# An antibody Fv against 7,8-dihydroneopterin aldolase

We began with an antibody Fv modelled against bacterial 7,8-dihydroneopterin aldolase, an enzyme of folate synthesis. No binding measurements enter this account; every structure and outcome was computed.

The target: MSDLIRIVGVKAKGFHGVLESEQKRGQKFIVDVELRLTLSKLNDDLTKTVNYAQVAMVINDQITGKPQKLIESLAENIAVKILKDFKKVKSVKVTVHKPKAPIALNFKDIQVEIERSR

The starting design: VH: QVHLVQSGAEVKEPGSSVTVSCKASGGNSNIPYMSWVRQAPGQGLEWMGGIISFLDIATSAQRFQGRVTFTADESTTTVYMDLSSLRSDDTAVYYCARHTYFPSKYIENNLVFVMESWGQGTLVTVSS VL: EIVMTQSPATLSLSSGERATLSCRASRSVGYGLAWYQQKPGQAPRLLIYDVTSRATGFSARFAGSGSGTEFTLTISSLQSEDSAIYYCQQDPDLLPYTFGQGTKVEIK

The two are predicted to dock like this:
């Protein structure tokens, strides 16, 4: 089965990072997820799929919650939480964007992408 | 640990509007999902609607559609309820509540959203 | 809209007795049921969610049960601080929340 639900661009302020300025002032993070599950035989029954608003709440909670030093850790926490809370999800791909990372370079975005499966 | 503090009591004329504010402070004071519940004197609780601020999704109960607007200011951790065309039967205590969620123990693929933190209530009196 | 009907309207009991409060939904709500406690002059307080799960700060004296259309809140040894109005609430993701009219528990 290769059906998927994508949730793109969950944006919130978080305090993740190793620098004091990041931990005190915070910055916007953006998270995308891909949820792989079976969508066949739903019969228009919400209990047989995944509510995307609920997944977005989990993502927002992780971004705005306890600070992590690494965005890799944030991505891992999001993946683990989604797999724990939404049993029908077979695998999840999480992309964390850090477009305002305080690095003295010209760049458009910095991203970490992970994938976790049951 | 989060505290929801609402604006003070108001006395209003019929046909006017009221804005009730609700500020979250202390602990984790984010306002990702907020509801409004009212209680007329001697009556039960009535859900009016709510807002998922980071999704810009607001929902109102059908009886208030067209009269109520919910907004949020994440920078001040404050939500607002605006109720227009006030009538005497709008006299009530208006509560804000912040949702949290837990995994359902019965439905494996579902979260249970609950109104865990409540404001102190705001009495709005609409004179007859 | 789902109508939640509570019984009895008032329950007057002595300290130490078992209180049983009923809540009935007009249509099945599955396990989407919560209970709230409200004391005079105070905001409601979440007591039970997901039918049986107790909120932080409530003792095991409070127990919820049921499914579908029939739900029960039991207080196994009533104490004076339990004097309050108790509301059941159906909690579906996509439907408006509705509350029962409440059951007032009084301690003699």
């Amino acid at each position: 089965m290769s059906d998927l639900i994508r949730i793109v661009g969950v944006k919130a302020k978080g305090f993740h990072g190793v620098l004091e300025s990041e931990q005190k002032r915070g910055q916007k993070f953006i998270v995308d997820v891909e949820l792989r599950l079976t969508l066949s035989k739903l019969n228009d029954d919400l209990t047989k799929t995944v509510n995307y608003a609920q997944v977005a709440m989990v993502i927002n909670d992780q971004i705005t919650g306890k600070p992590q030093k690494l965005i890799e850790s944030l991505a891992e926490n999001i993946a683990v939480k989604i797999l724990k809370d939404f049993k029908k999800v077979k695998s999840v791909k999480v992309t964390v964007h850090k477009p305002k990372a305080p690095i003295a370079l010209n760049f458009k975005d910095i991203q970490v992408e992970i994938e976790r499966s049951r | 640990q989060v505290h929801l503090v609402q604006s003070g009591a108001e006395v209003k004329e019929p046909g006017s509007s009221v804005t009730v504010s609700c500020k979250a402070s202390g602990g984790n004071s984010n306002i990702p999902y907020m509801s409004w519940v009212r209680q007329a004197p001697g009556q039960g609780l009535e859900w009016m609607g709510g807002i998922i601020s980071f999704l810009d999704i607001a929902t109102s109960a059908q009886r208030f559609q067209g009269r109520v607007t919910f907004t949020a200011d994440e920078s001040t951790t404050t939500v607002y309820m605006d109720l227009s065309s006030l009538r005497s039967d709008d006299t009530a205590v208006y509560y804000c509540a912040r949702h949290t969620y837990f995994p359902s123990k019965y439905i494996e693929n579902n979260l249970v959203f609950v109104m865990e933190s409540w404001g102190q209530g705001t009495l709005v009196t609409v004179s007859s | 809209e789902i109508v939640m009907t509570q019984s009895p309207a008032t329950l007057s009991l002595s300290s130490g007795e078992r209180a049983t409060l009923s809540c009935r939904a007009s249509r099945s709500v599955g396990y989407g049921l919560a209970w709230y406690q409200q004391k005079p002059g105070q905001a409601p307080r979440l007591l039970i969610y997901d039918v049986t799960s107790r909120a932080t700060g409530f003792s095991a004296r409070f127990a919820g049960s049921g499914s579908g259309t029939e739900f029960t809140l039991t207080i196994s040894s009533l104490q004076s601080e339990d004097s309050a109005i108790y509301y059941c609430q159906q909690d579906p993701d996509l439907l408006p929340y509705t509350f029962g009219q409440g059951t007032k528990v009084e301690i003699k």

Numbering runs sequentially along each chain. HC and LC mark the binder's heavy and light chains, and residues without either label belong to the target.

The Fv sat along a target helix bearing Gln54, Met57, Asn60 and Asp61. The first two heavy-chain loops approached Met57 and its neighbours, while the third stretched from this helix to Lys87 and Lys88 in a nearby loop. The light chain touched Leu46, Asn51 and Gln54.

## 1. HC position 33

The first round put aspartate in place of HC Tyr33, which had rested against Met57. Against the target, this variant was predicted to perform far worse than the running best, our starting design. No reliable bound arrangement emerged. A short, charged side chain probably made a poor cover for the greasy methionine, and we kept the tyrosine.

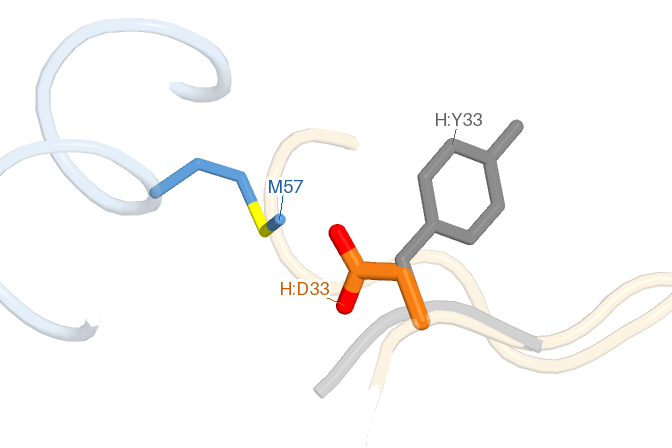
Aspartate (orange) in place of HC Tyr33 (gray), laid onto the earlier pose beside target Met57 (blue). Throughout, dashed lines are the polar contacts of just the one model drawn; the text counts only contacts that most of the models share.

## 2. HC positions 109 and 116

Next came aspartate in place of both HC Asn109 and HC Glu116. The asparagine had touched Lys88 and hydrogen-bonded to the backbones of Thr49 and Lys88; the glutamate had no lasting contact. Here was the takeaway: predicted binding improved.

HC Asp109 nestled against Phe86, Lys87 and Lys88, hydrogen-bonded to both lysine backbones and formed a salt bridge with Lys88. HC Asp116 stayed clear. A negative charge plausibly suited this positive loop, although the mutations were not tested separately. Both were carried forward.

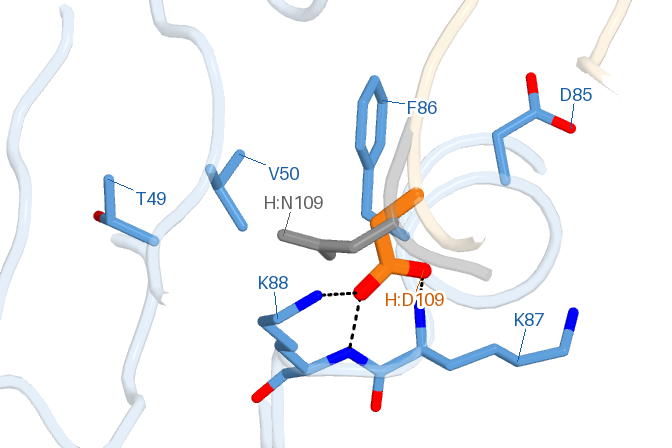
Aspartate in place of HC Asn109, with target Thr49, Phe86, Lys87 and Lys88.

## 3. HC position 110 and LC position 52

We then tried valine in place of HC Asn110, a hydrogen-bond partner of Gln54, and serine in place of LC Thr52, which had no regular contact. With these in place, predicted binding stayed about level. The valine only grazed Gln54 and the serine remained uninvolved, suggesting that this hydrogen bond contributed little. Neither was kept.

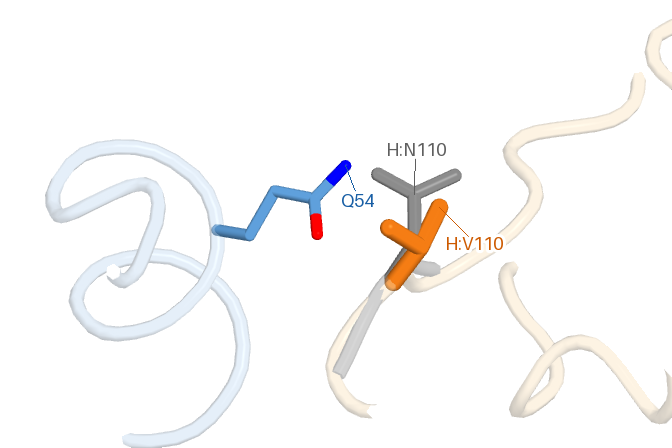
Valine in place of HC Asn110, beside target Gln54.

## 4. HC positions 32 and 55

This round put asparagine in place of HC Pro32, which lay against Met57, and phenylalanine in place of HC Leu55, which met Ala56. So edited, the binder was expected to bind less strongly.

The asparagine hydrogen-bonded to Asn60, the phenylalanine covered Ala53, Ala56 and Met57, and HC Tyr101 reached Lys81. But HC Phe54 lost Met57, and HC Asn30 lost its bond to Thr64. Perhaps the added ring displaced its neighbour. We dropped the pair.

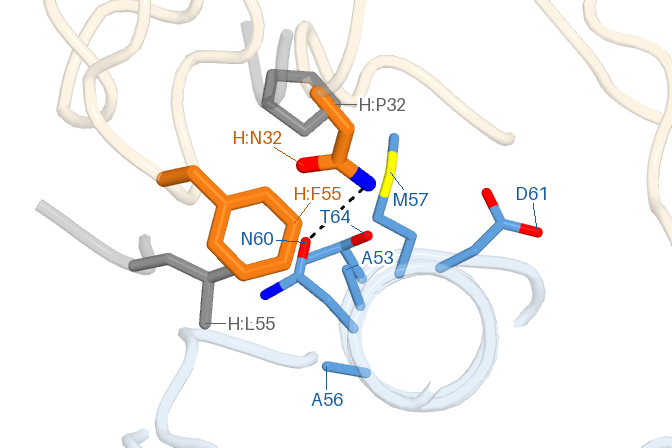
Phenylalanine in place of HC Leu55 and asparagine in place of HC Pro32, with target Ala53, Ala56, Met57 and Asn60.

## 5. HC positions 101 and 111

Here we had valine in place of HC Tyr101 and phenylalanine in place of HC Leu111. The tyrosine had touched Val58 and hydrogen-bonded to Asp61. The leucine had lain against Gln54, Asp85 and Phe86, its backbone bonding to Gln54. Applied to this binder, the pair was predicted to be severely detrimental.

The complex could not be modelled with confidence. Valine lacked tyrosine's reach and hydroxyl, and phenylalanine may have been too bulky; either could have been responsible. Both were discarded.

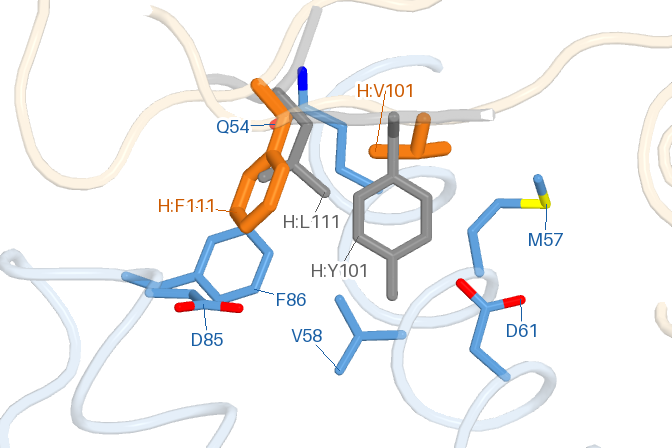
Phenylalanine in place of HC Leu111 and valine in place of HC Tyr101, with target Gln54, Val58, Asp61 and Phe86.

## 6. HC positions 32 and 33, LC positions 96 and 97

Serine went in place of HC Pro32 and histidine in place of HC Tyr33, both of which had touched Met57. With them came leucine in place of LC Pro96 and arginine in place of LC Tyr97, neither in steady contact. Against the target, this variant was predicted to outperform the running best.

The serine hydrogen-bonded to Asn60, while histidine kept a ring against Met57. The new light-chain residues stayed off the target, but LC Leu94 gained Ala53 and HC Tyr101 gained Lys81. Adding a polar contact while still covering the methionine may have helped, though no single mutation could be credited. All four went forward.

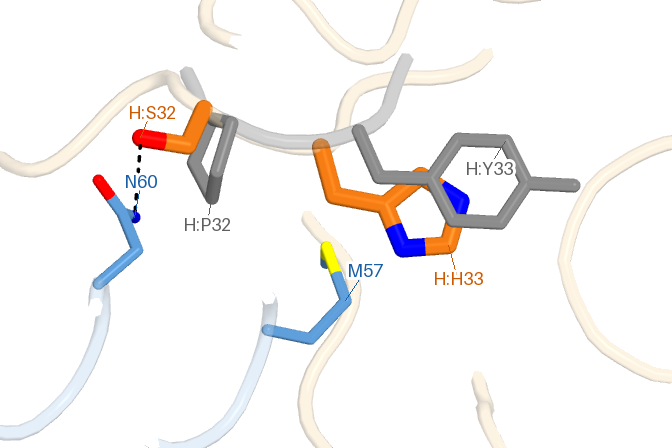
Serine in place of HC Pro32 and histidine in place of HC Tyr33, with target Met57 and Asn60.

## 7. HC positions 28, 33, 54 and 109

We tried glutamine in place of HC Asn28, which skimmed Asp61, Thr64 and Gly65, and isoleucine in place of HC His33, beside Met57. We added glutamate in place of HC Phe54, which covered Val10, Ala56, Met57 and Asn60, and isoleucine in place of HC Asp109, the lysine loop's partner. The upshot: predicted binding deteriorated.

The glutamine remained peripheral and HC Ile33 still met Met57. However, HC Glu54 kept only Asn60 and sat near the like-charged Asp61, while HC Ile109 let go of the target. Bonds to Thr64 and Asn60 vanished too. New third-loop contacts with Asp85, Lys87 and Lys88 apparently could not compensate, and nothing was kept.

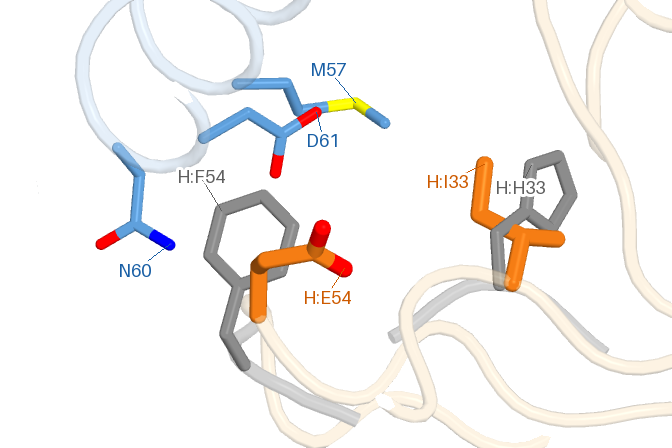
Glutamate in place of HC Phe54 and isoleucine in place of HC His33, with the old binder laid onto the new pose near target Met57, Asn60 and Asp61.

## 8. HC position 101 and LC position 94

Next was tryptophan in place of HC Tyr101, which touched Val58 and Lys81 and bonded to Asp61, with isoleucine in place of LC Leu94, which met Ala53. With these in place, predicted binding fell.

Tryptophan retained Val58 and Lys81 but lost Asp61, and the isoleucine merely brushed Met57. The missing hydroxyl, the looser light-chain fit or both probably mattered. The running best stood.

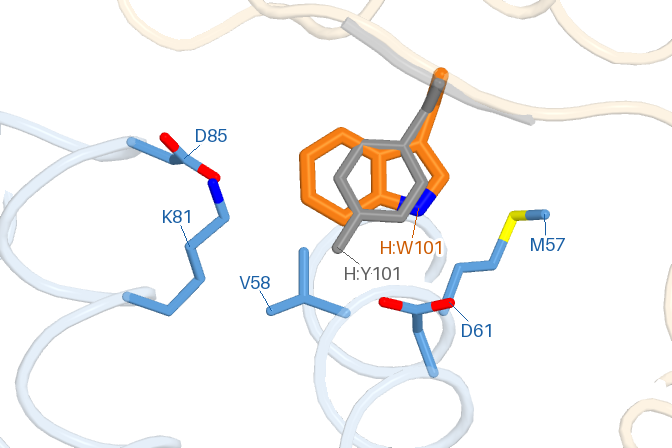
Tryptophan in place of HC Tyr101, with target Val58, Asp61 and Lys81.

## 9. HC positions 32, 54, 109 and 111

This round put asparagine in place of HC Ser32 and HC Asp109, the partners of Asn60 and the lysine loop. It also put leucine in place of HC Phe54, over Val10 and the helix, and aspartate in place of HC Leu111, against Gln54, Asp85 and Phe86. Edited this way, the binder was expected to bind far less strongly.

No convincing complex appeared. Giving up the salt bridge, shrinking the ring and placing an acid near Asp85 were all plausible costs. We rejected the set.

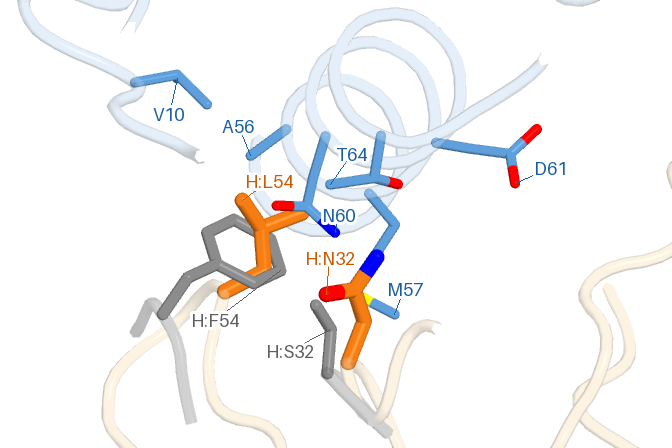
Leucine in place of HC Phe54 and asparagine in place of HC Ser32, laid onto the earlier pose near target Val10, Ala56, Met57 and Asn60.

## 10. HC position 52 and LC position 93

We then had glycine in place of HC Ile52, which pressed against Met57, and asparagine in place of LC Asp93, by now without lasting contact. These mutations were predicted to be strongly detrimental to binding. The Fv's placement became uncertain. Glycine may have left a gap beside Met57 or loosened the loop, though the asparagine could also have contributed. Neither was retained.

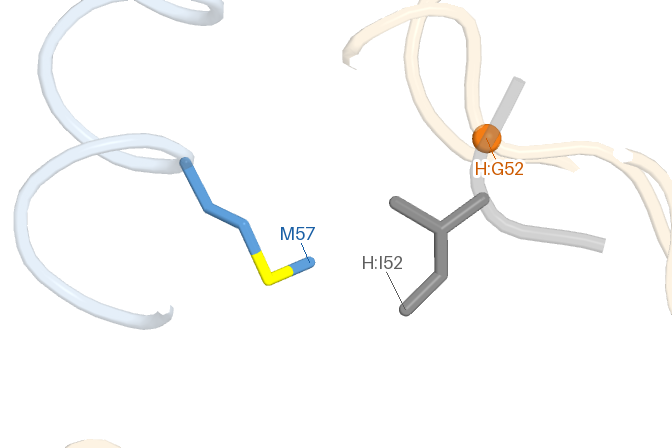
Glycine in place of HC Ile52, beside target Met57.

## 11. HC position 52

Alanine alone went in place of HC Ile52, that same neighbour of Met57. Against the target, the variant was predicted to perform worse than the running best.

Alanine made no steady contact, and the Fv also lost its contacts with Val10 and Ala53 and its bond to Thr64. Together with the glycine variant, this suggested that isoleucine's bulk supported the surrounding interface. Isoleucine stayed.

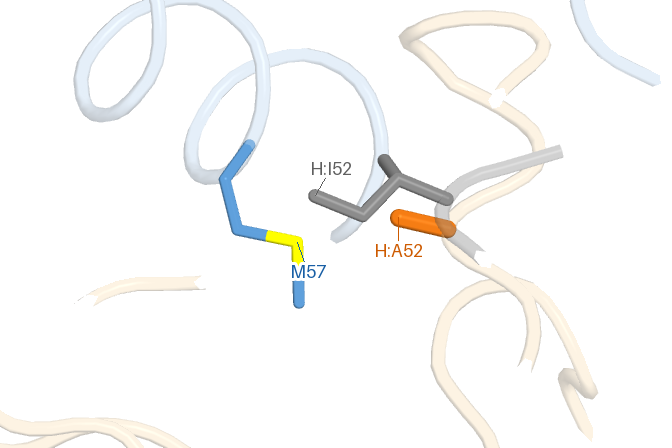
Alanine in place of HC Ile52, beside target Met57.

## 12. LC position 91

This round put asparagine in place of LC Asp91, which had no regular target contact. The takeaway here: predicted binding improved. The asparagine made none either, so the contacts did not explain the gain. It joined the running best.

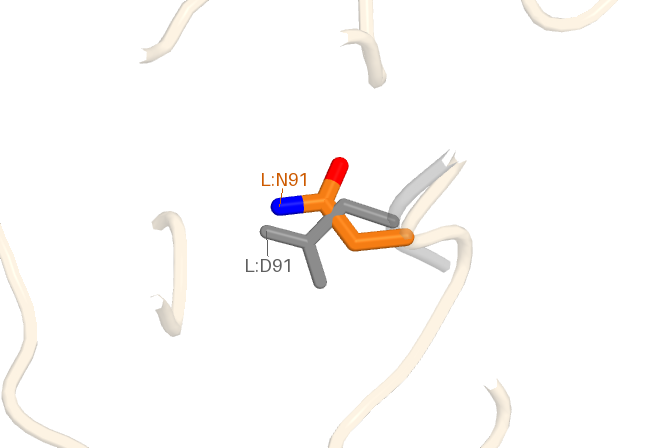
Asparagine in place of LC Asp91, with no target residue close enough to draw.

## 13. HC positions 30, 55, 108 and 111

We tried leucine in place of HC Asn30, bonded to Thr64, and tyrosine in place of HC Leu55, now just grazing Ala56. Alongside came tryptophan in place of HC Glu108, which brushed Lys87 and Lys88, and threonine in place of HC Leu111, against Gln54, Asp85 and Phe86. With these in place, predicted binding fell sharply.

No dependable arrangement was found. A forfeited hydrogen bond, two bulky additions and reduced packing against Phe86 could each have contributed. All were dropped.

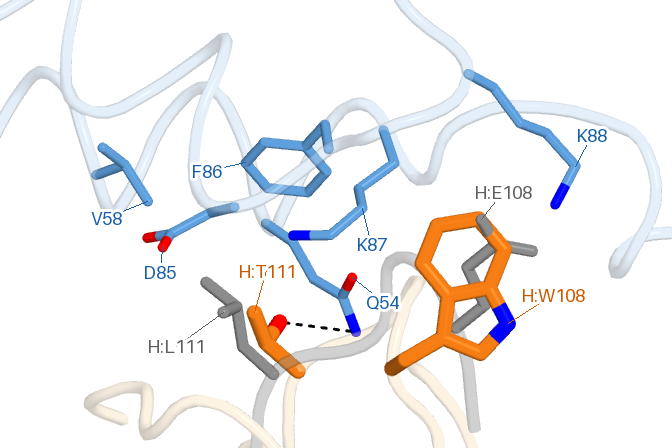
Threonine in place of HC Leu111 and tryptophan in place of HC Glu108, with target Gln54, Phe86, Lys87 and Lys88.

## 14. HC positions 32, 55, 110 and 111

Aspartate went in place of HC Ser32, bonded to Asn60, and phenylalanine in place of HC Leu55, beside Ala56. Tyrosine went in place of HC Asn110 and proline in place of HC Leu111, both hydrogen-bond partners of Gln54. With these mutations, the binder was expected to bind much less strongly.

The modelled placement was unreliable. Proline lacks a backbone NH and may have distorted the loop, but the other mutations were suspects too. None was kept.

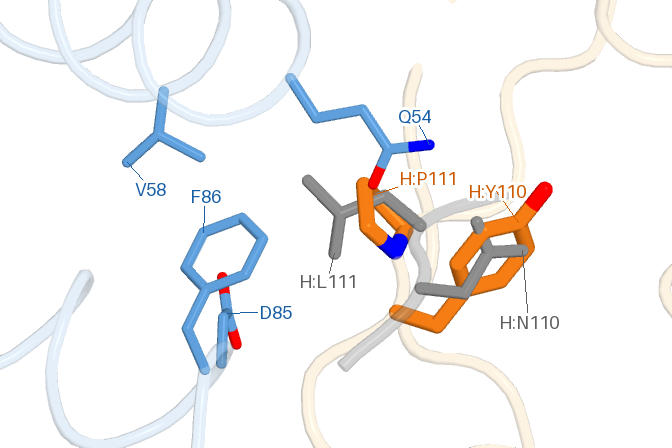
Proline in place of HC Leu111 and tyrosine in place of HC Asn110, laid onto the earlier pose near target Gln54, Asp85 and Phe86.

## 15. LC position 52

Serine in place of LC Thr52, still without steady contact, was tested alone. Applied to this binder, it was predicted to be roughly neutral. The serine also stayed off the target, so losing a methyl group probably mattered little. We kept threonine.

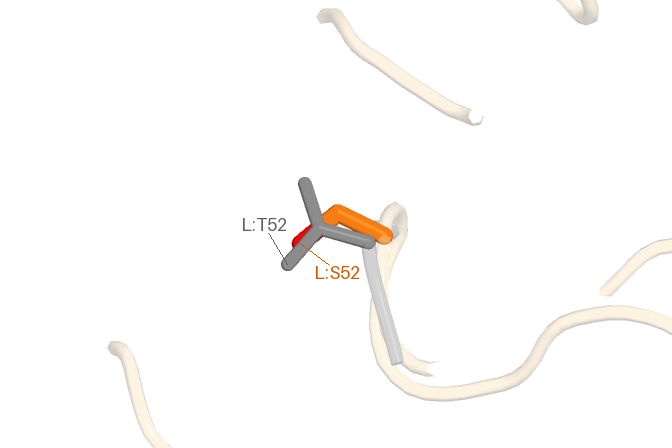
Serine in place of LC Thr52, with no target residue close enough to draw.

## The resulting design and its lessons

The best design came from round 12: VH: QVHLVQSGAEVKEPGSSVTVSCKASGGNSNISHMSWVRQAPGQGLEWMGGIISFLDIATSAQRFQGRVTFTADESTTTVYMDLSSLRSDDTAVYYCARHTYFPSKYIEDNLVFVMDSWGQGTLVTVSS VL: EIVMTQSPATLSLSSGERATLSCRASRSVGYGLAWYQQKPGQAPRLLIYDVTSRATGFSARFAGSGSGTEFTLTISSLQSEDSAIYYCQQNPDLLLRTFGQGTKVEIK

It carried HC Ser32, HC His33, HC Asp109, HC Asp116, LC Asn91, LC Leu96 and LC Arg97. It was predicted to bind far better than the start, with moderate confidence in the modelled interface.

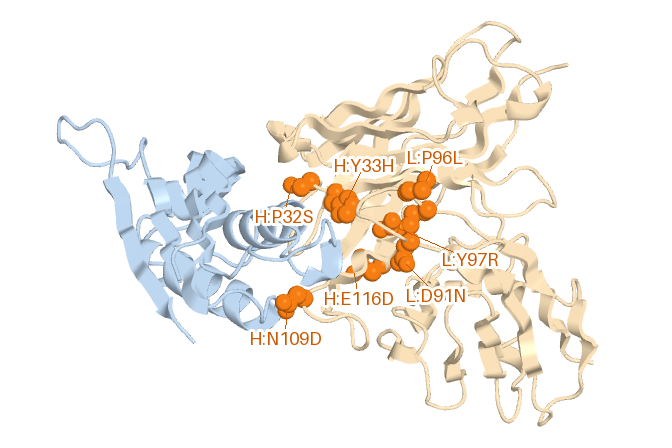
The final complex, with the target pale blue, the binder pale orange and side chains differing from the start as orange spheres.

The predictions favored surrounding Met57 with substantial, uncharged side chains: HC His33, HC Ile52, HC Phe54 and HC Phe113, joined by LC Leu94. Along the helix, they favored hydrogen-bond partners, with HC Asn30 for Thr64, HC Ser32 for Asn60 and HC Tyr101 for Asp61. At the lysine loop, they favored an acid, HC Asp109, with HC Leu111 nearby against Gln54 and Phe86.

They argued against aspartate at HC position 33 and a small residue at HC position 52. Variants replacing HC Phe54, HC Tyr101 or HC Leu111, or adding a ring at HC position 55, also always lost, though each carried other mutations. Overall, the predictions favored a well-filled nonpolar centre, bordered by hydrogen bonds, with a negative charge directed at Lys88.